# Editing a nanobody against transcription factor MBF1

Target, MBF1 from Pleistophoridae (possibly a single domain): MSDQDTKPLIIKKYVKKSVKQEEEVSRLVKLDVKGTKIMVHARENMKMTQKDLAGKINKPVSVVRDIEKGEEVERSVVEMVEKTLGVKVLGGK

Starting nanobody, numbered sequentially: QVQLQESGGGLVQAGGSLRLSCAASGSDLSIGIVTWYRQAPGKQREWVATMNSNGNTAYASSVEGRFTLSRDNAKNTVYLQMNSLKPEDTAVYYCNLFLDLDNYWGQGTQVTVSS

A model of the two together, with the target as the first chain:
């Protein structure tokens, strides 16, 4: 009845590796053609210039210009635009 | 097929009120952008008010504070409440729906404000 040798010697310390690179990539988005047209239409219907919209979301005008050109941008900035204009511009197409 | 029908226009004295309706069939107004325009004789069509798909509204400066947009989703209808009407508000009022990158127009309803 002497079988007390049950201690595992294997300890895995690498289980907690985070995938920060995937998180950072998922934070960048770009509008497709439909999304850019919806954004421009909503902004222009409200009689806002790109500068006006940039001011409402507290960003440089270049940020709004880049979004409307379909450039990559932080998802949080697109969400600010969506809230300000009252439209959805991100779509999985 | 998407169709828009405006109604509620008419003749009213200055200071009076009217409520215009834009009823849709063939599509849900709440998923698009609904805009009222107006056109007086001899003038270009001008923007009046917009309701975005989430229900946010914007108004031309000439009507802000006097005109109010609302929506009844069960009736698939957007309303334009027009108060404190002035003779310069006299025009044909058009409803537009922007949906799926297309524009749909109603036939218009005449509003005439007498002094």

All structures here are predicted, and each effect on binding is computed from the modelled interface, not measured.

## 1. N54->V

Binder N54, in CDR2, sits at the edge of target K83 and G86. With valine the candidate ranks better and becomes the template, the design that further edits build on.

V54 also brushes target T84, while binder I33 and N52 ease away from target V87 and G86, respectively. This edge may prefer a nonpolar group, though such light contacts explain little.

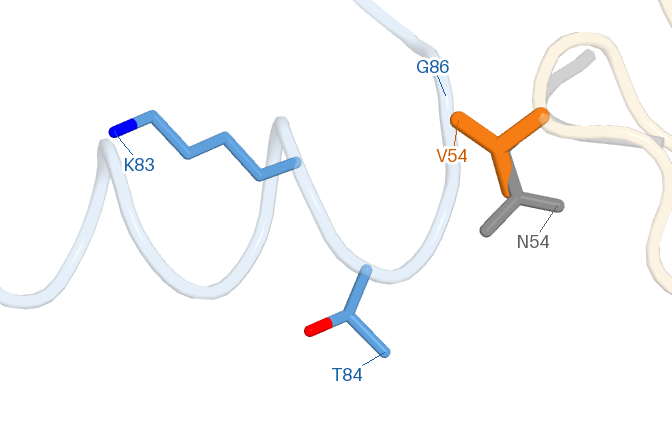
N54->V near target K83, T84 and G86, with the old binder overlaid on the new pose (old side chain gray, new orange, target residues blue). Only one of the repeated predictions is pictured each time, with dashes for its possible hydrogen bonds; the description keeps to bonds found in a majority of the models.

## 2. V54->N/A58->F

In CDR2, V54 reverts beside target K83, T84 and G86, and A58, which rests on target M46, becomes aromatic. The candidate ranks far worse.

No reliable binding mode emerges. Only F58 separates this sequence from the start, which suggests that the ring is too bulky beside M46.

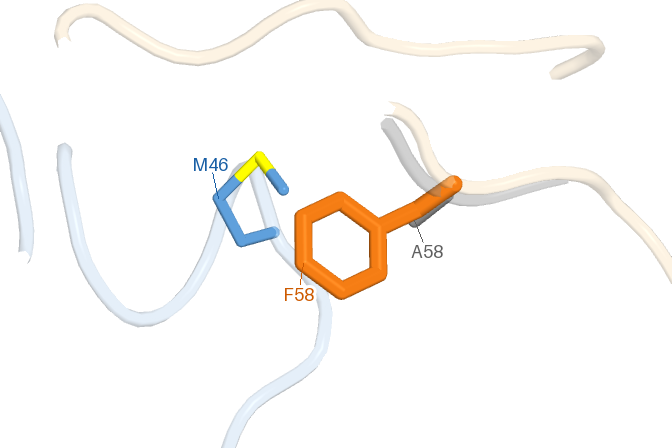
A58->F beside target M46, overlaid on the template's pose.

## 3. I33->M/A58->F

CDR1 residue I33 lies against target A42 and N45, and A58 against target M46. The predicted effect of replacing both is strongly negative.

The binder's placement is again uncertain. F58 is the shared suspect, although M33 may contribute.

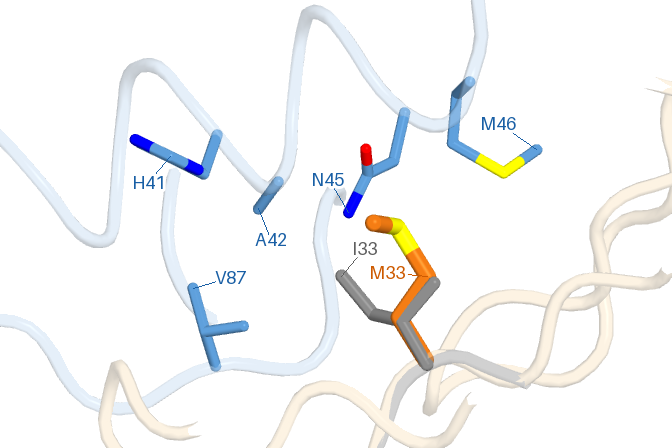
I33->M near target A42, N45 and M46, overlaid on the template's pose.

## 4. N56->G

This edit removes a CDR2 side chain that grazes target M46 and T84. The ranking hardly moves, and the template keeps N56.

G56 remains just within reach of M46, so the amide appears dispensable.

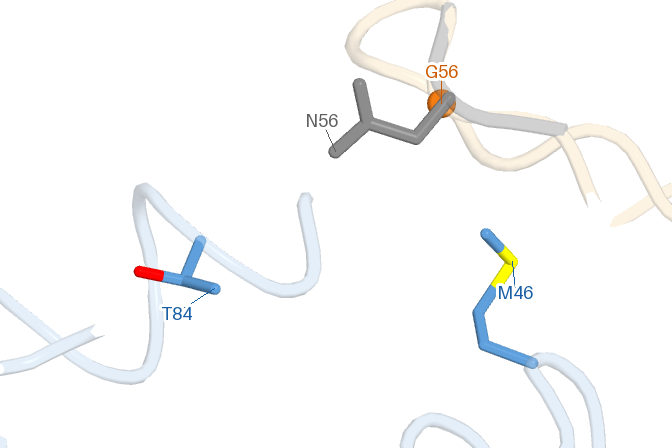
N56->G beside target M46 and T84.

## 5. D100->E

D100, in CDR3, forms a salt bridge with target K34. Lengthening it leaves the modelled interaction about as strong, and the edit is not kept.

E100 makes the same bridge, probably because the flexible lysine accommodates either acid.

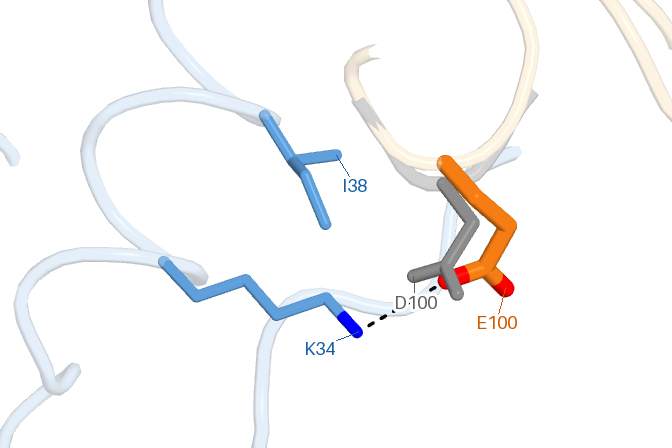
D100->E near target K34 and I38.

## 6. N52->S

CDR2 residue N52 leans on target M46. With serine, the modelled interface deteriorates sharply.

The complex is too uncertain to assign contacts. Serine may be too short to fill the amide's space or support the loop.

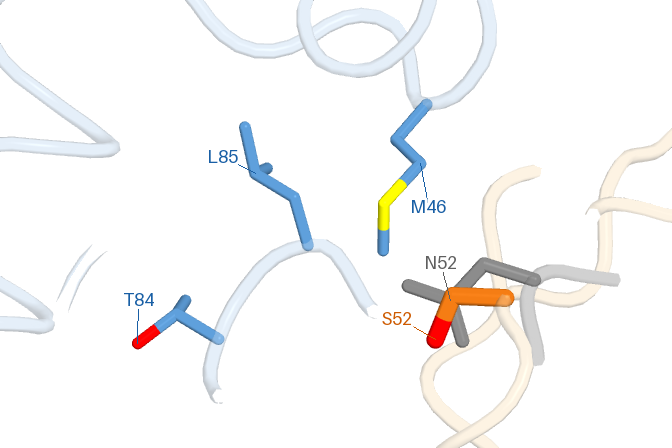
N52->S near target M46, T84 and L85.

## 7. A58->V/L101->G

A58 contacts target M46, while L101 in CDR3 lies across target K34, K37 and I38. The modelled interaction gets stronger, and both edits enter the template.

V58 reaches target K47 as well as M46, the G101 backbone hydrogen-bonds to K37, and binder F98 gains contact with I38. Valine plausibly adds modest hydrophobic bulk while glycine lets CDR3 settle, but their contributions cannot be separated.

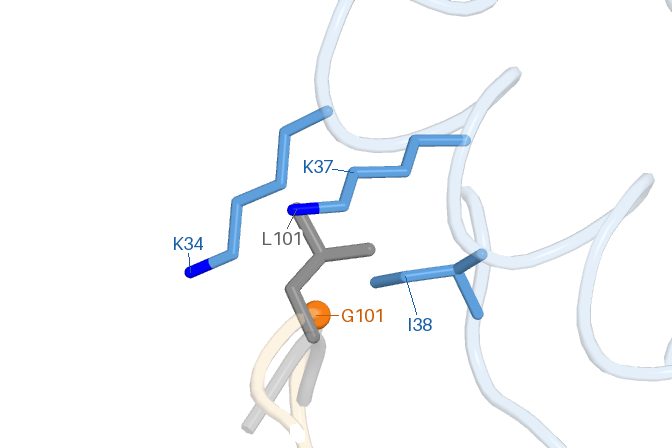
L101->G beside target K34, K37 and I38.

## 8. I33->W/F98->I

I33 meets target A42 and N45, and F98 in CDR3 covers target I38 and H41. This pair of edits ranks much worse.

The prediction finds no dependable arrangement. Tryptophan could crowd the target helix, isoleucine could miss the ring's contact with H41, or both.

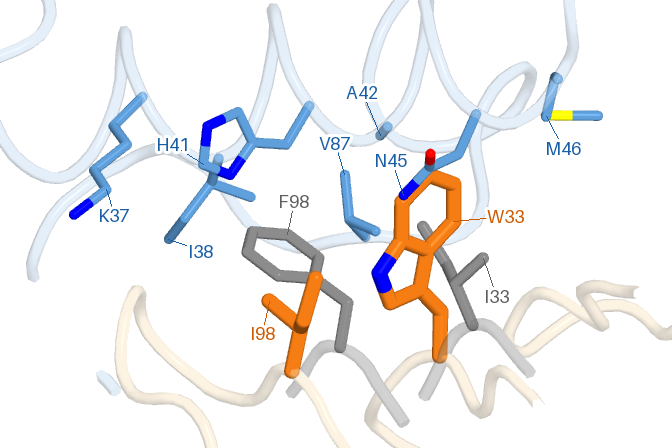
I33->W/F98->I near target I38, H41, A42 and N45.

## 9. T50->A

T50, in CDR2, hydrogen-bonds to the backbone of target N45 and sits against N45 and M46. The predicted effect is neutral, so the template stands.

A50 only skims those residues, and binder I33 loses its contact with N45. Framework W47 now bonds to the N45 backbone, which may compensate for the missing hydroxyl.

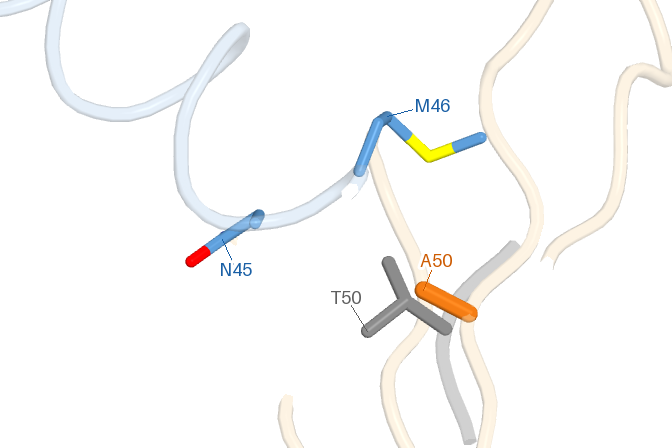
T50->A beside target N45 and M46.

## 10. I33->L/T50->A/N56->G

I33 contacts target A42 and N45, T50 holds target N45 and M46, and N56 grazes target M46 and T84. The modelled interface improves, and all three edits carry forward.

L33 lies on N45 and M46, while A50 and G56 touch the target only lightly. Binder T35 and Y37 gain hydrogen bonds to N45, although G101 loses its bond to target K37. The other two edits were neutral singly, so leucine, alone or with their help, may let N45 settle among polar partners.

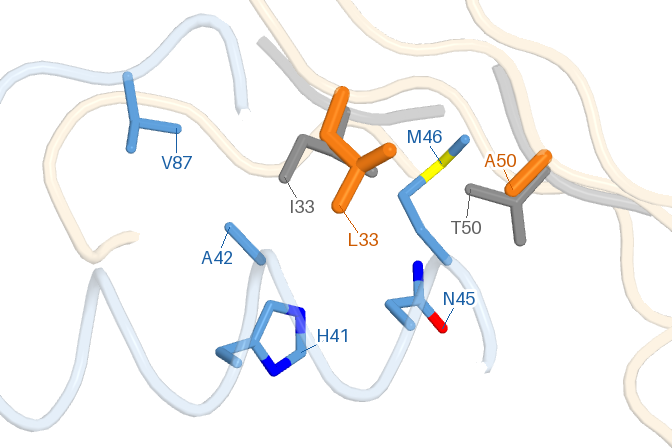
I33->L/T50->A near target A42, N45 and M46.

## 11. L33->F/S53->F/D100->N

L33 rests on target N45 and M46, S53 in CDR2 hydrogen-bonds to the backbone of target G86, and D100 pairs with target K34. The modelled interaction gets much weaker.

No trustworthy pose remains. The added rings and the lost charge are all plausible causes.

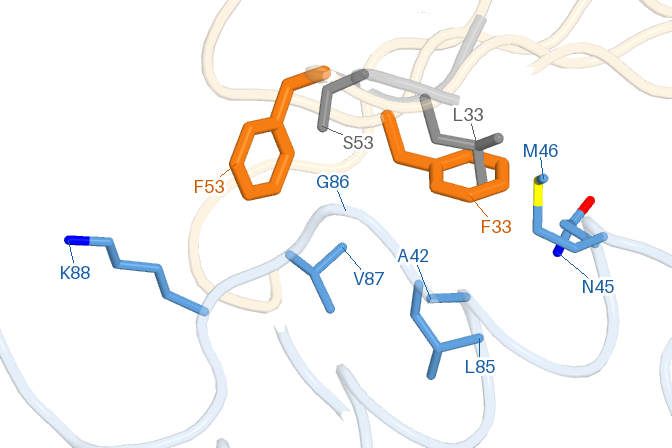
L33->F/S53->F near target N45, M46, G86 and V87.

## 12. I31->V/S53->Y/T57->V

I31 in CDR1 brushes target G86, S53 bonds to that residue's backbone, and T57 in CDR2 skims target M46. Together the edits have a large negative predicted effect.

Both valines remain peripheral. Y53 lies against target G86 and V87 without the hydrogen bond, and binder D100 loses its bridge to target K34. The bulky tyrosine may shift the binder, though it is not tested alone.

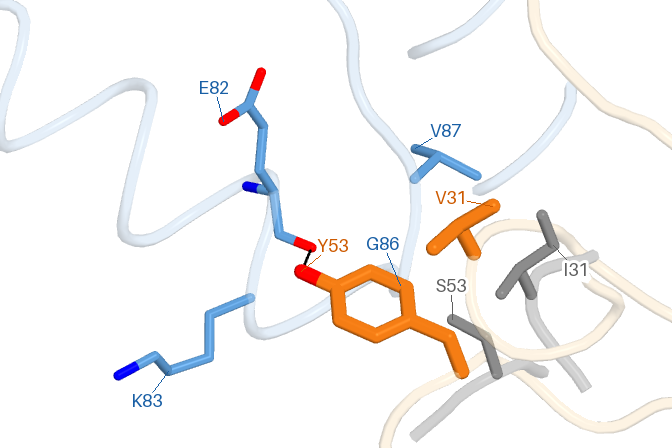
S53->Y/I31->V near target E82, K83, G86 and V87.

## 13. F98->A/N103->Q

In CDR3, F98 covers target I38 and H41, while N103 just reaches H41. The candidate ranks far below the template.

Its docking is unresolved. Losing the ring's broad hydrophobic surface seems a likelier cause than lengthening a peripheral amide, but neither edit is isolated.

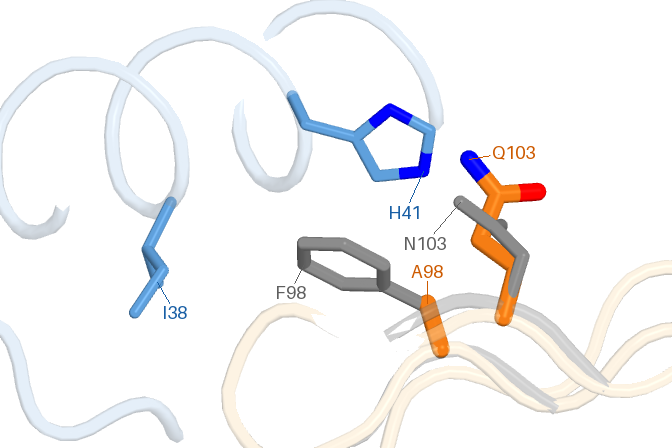
F98->A/N103->Q beside target I38 and H41, overlaid on the template's pose.

## 14. I31->A

I31 makes only glancing contact with target G86. Trimming it leaves the ranking essentially level, and the template is unchanged.

A31 stays marginal, suggesting that this side chain matters little. Elsewhere, binder D100 trades its salt bridge for a backbone hydrogen bond to target K34.

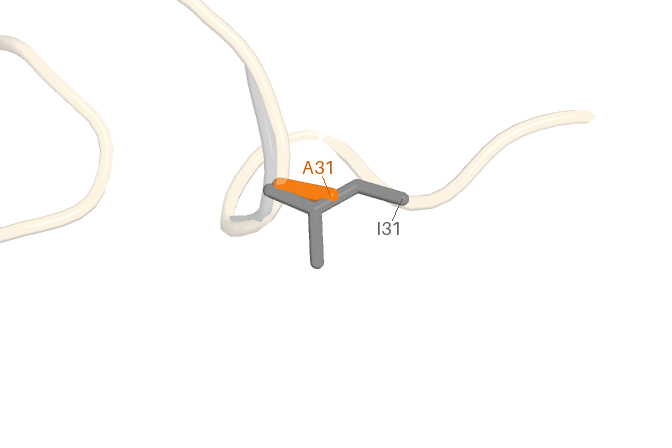
I31->A, with no target residue close enough to draw.

## 15. D100->E/N103->M

D100 pairs with target K34, and N103 borders target H41. The modelled interface holds steady overall, and neither edit is adopted.

E100 loses the bridge and only grazes K34 and target I38, while M103 settles against H41. That gain may offset the loss.

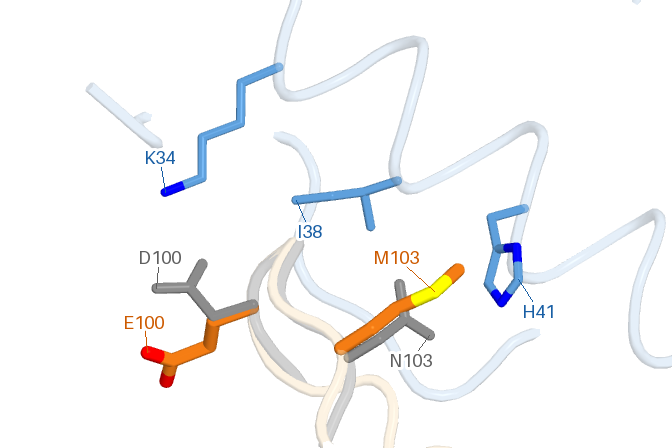
D100->E/N103->M near target K34, I38 and H41.

## 16. N52->H

Histidine replaces the asparagine that leans on target M46. A much worse ranking follows.

The binder cannot be placed reliably. Since both smaller serine and larger histidine fare badly, the site probably depends on asparagine's particular size and polarity.

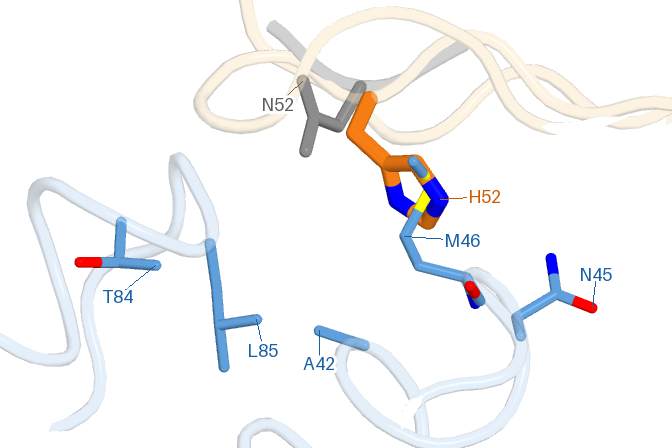
N52->H near target M46, T84 and L85, overlaid on the template's pose.

## 17. L33->F/G101->K

L33 contacts target N45 and M46, and G101 lightly meets target I38. The modelled interface deteriorates severely.

No clear binding mode survives. Every candidate with a ring at position 33 has fared this way, which hints at crowding. However, lysine could also stiffen CDR3 or repel target K34 and K37.

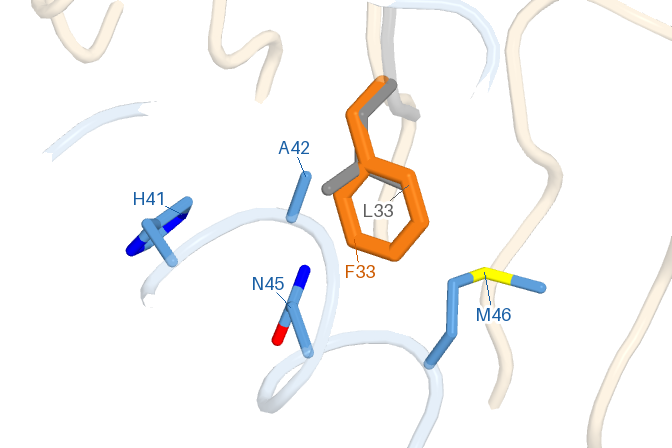
L33->F near target H41, A42, N45 and M46, overlaid on the template's pose.

## 18. L33->M/A50->T/D100->R

L33 and, more loosely, A50 meet target N45 and M46, while D100 bridges to target K34. The modelled interaction becomes far weaker.

M33 adds contact with target A42 and T50 regains its bond to the N45 backbone, but binder T35 and Y37 lose their bonds to N45. R100 lies against target K93 instead of K34. The charge reversal and the disrupted N45 network may each outweigh the new contacts.

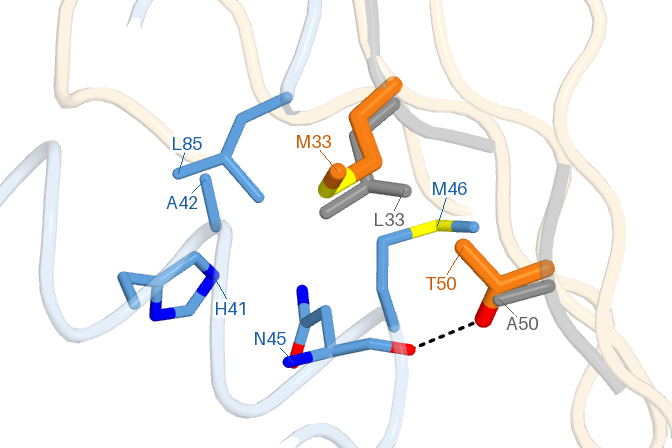
L33->M/A50->T near target A42, N45 and M46.

## 19. F98->W

This edit enlarges the ring that covers target I38 and H41. Its predicted effect is strongly negative.

The complex has no convincing pose. Aromatic character alone seems insufficient, and the indole is probably too large for this patch.

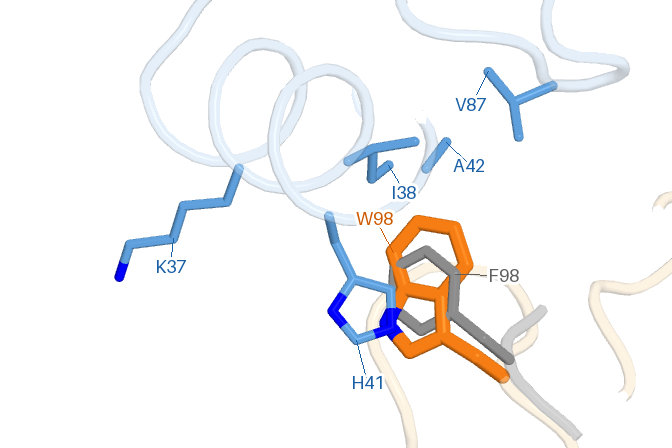
F98->W near target K37, I38, H41 and A42.

## The best design

Candidate 10 is the best overall and ranks far better than the start. It carries I33->L/T50->A/N54->V/N56->G/A58->V/L101->G, and its interface is predicted with confidence.

Final sequence: QVQLQESGGGLVQAGGSLRLSCAASGSDLSIGLVTWYRQAPGKQREWVAAMNSVGGTVYASSVEGRFTLSRDNAKNTVYLQMNSLKPEDTAVYYCNLFLDGDNYWGQGTQVTVSS

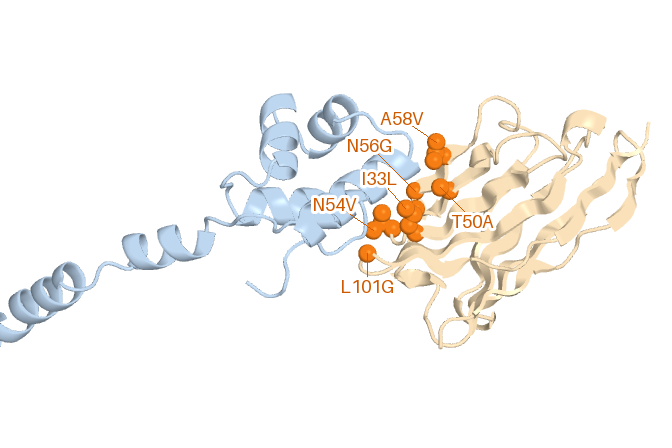
The final complex, with the target pale blue, the binder pale orange and side chains that differ from the start as orange spheres.

## What this target wants

The predictions favor a close fit around target N45 and M46. Binder T35 and Y37 hydrogen-bond to N45, and W47 bonds to its backbone while resting on target K47. Medium-sized aliphatic residues, L33 and V58, join N52 against M46. Position 52 prefers asparagine to either alternative tried.

Further along the target helix, the models favor phenylalanine at binder position 98 over target I38 and H41, and an acid at 100 near target K34, although the salt bridge itself is not always needed. By the target loop, they favor small, polar S53 bonded to the G86 backbone, with valine at binder position 54. Positions 31, 50 and 56 tolerate trimming, and glycine at 101 works alongside V58.

The main thing to avoid appears to be extra bulk. Tryptophan at 98 and phenylalanine at 58 are disfavored. Candidates with rings at 33 or 53, or without the acid at 100, also rank far worse, though that evidence comes only from combined edits.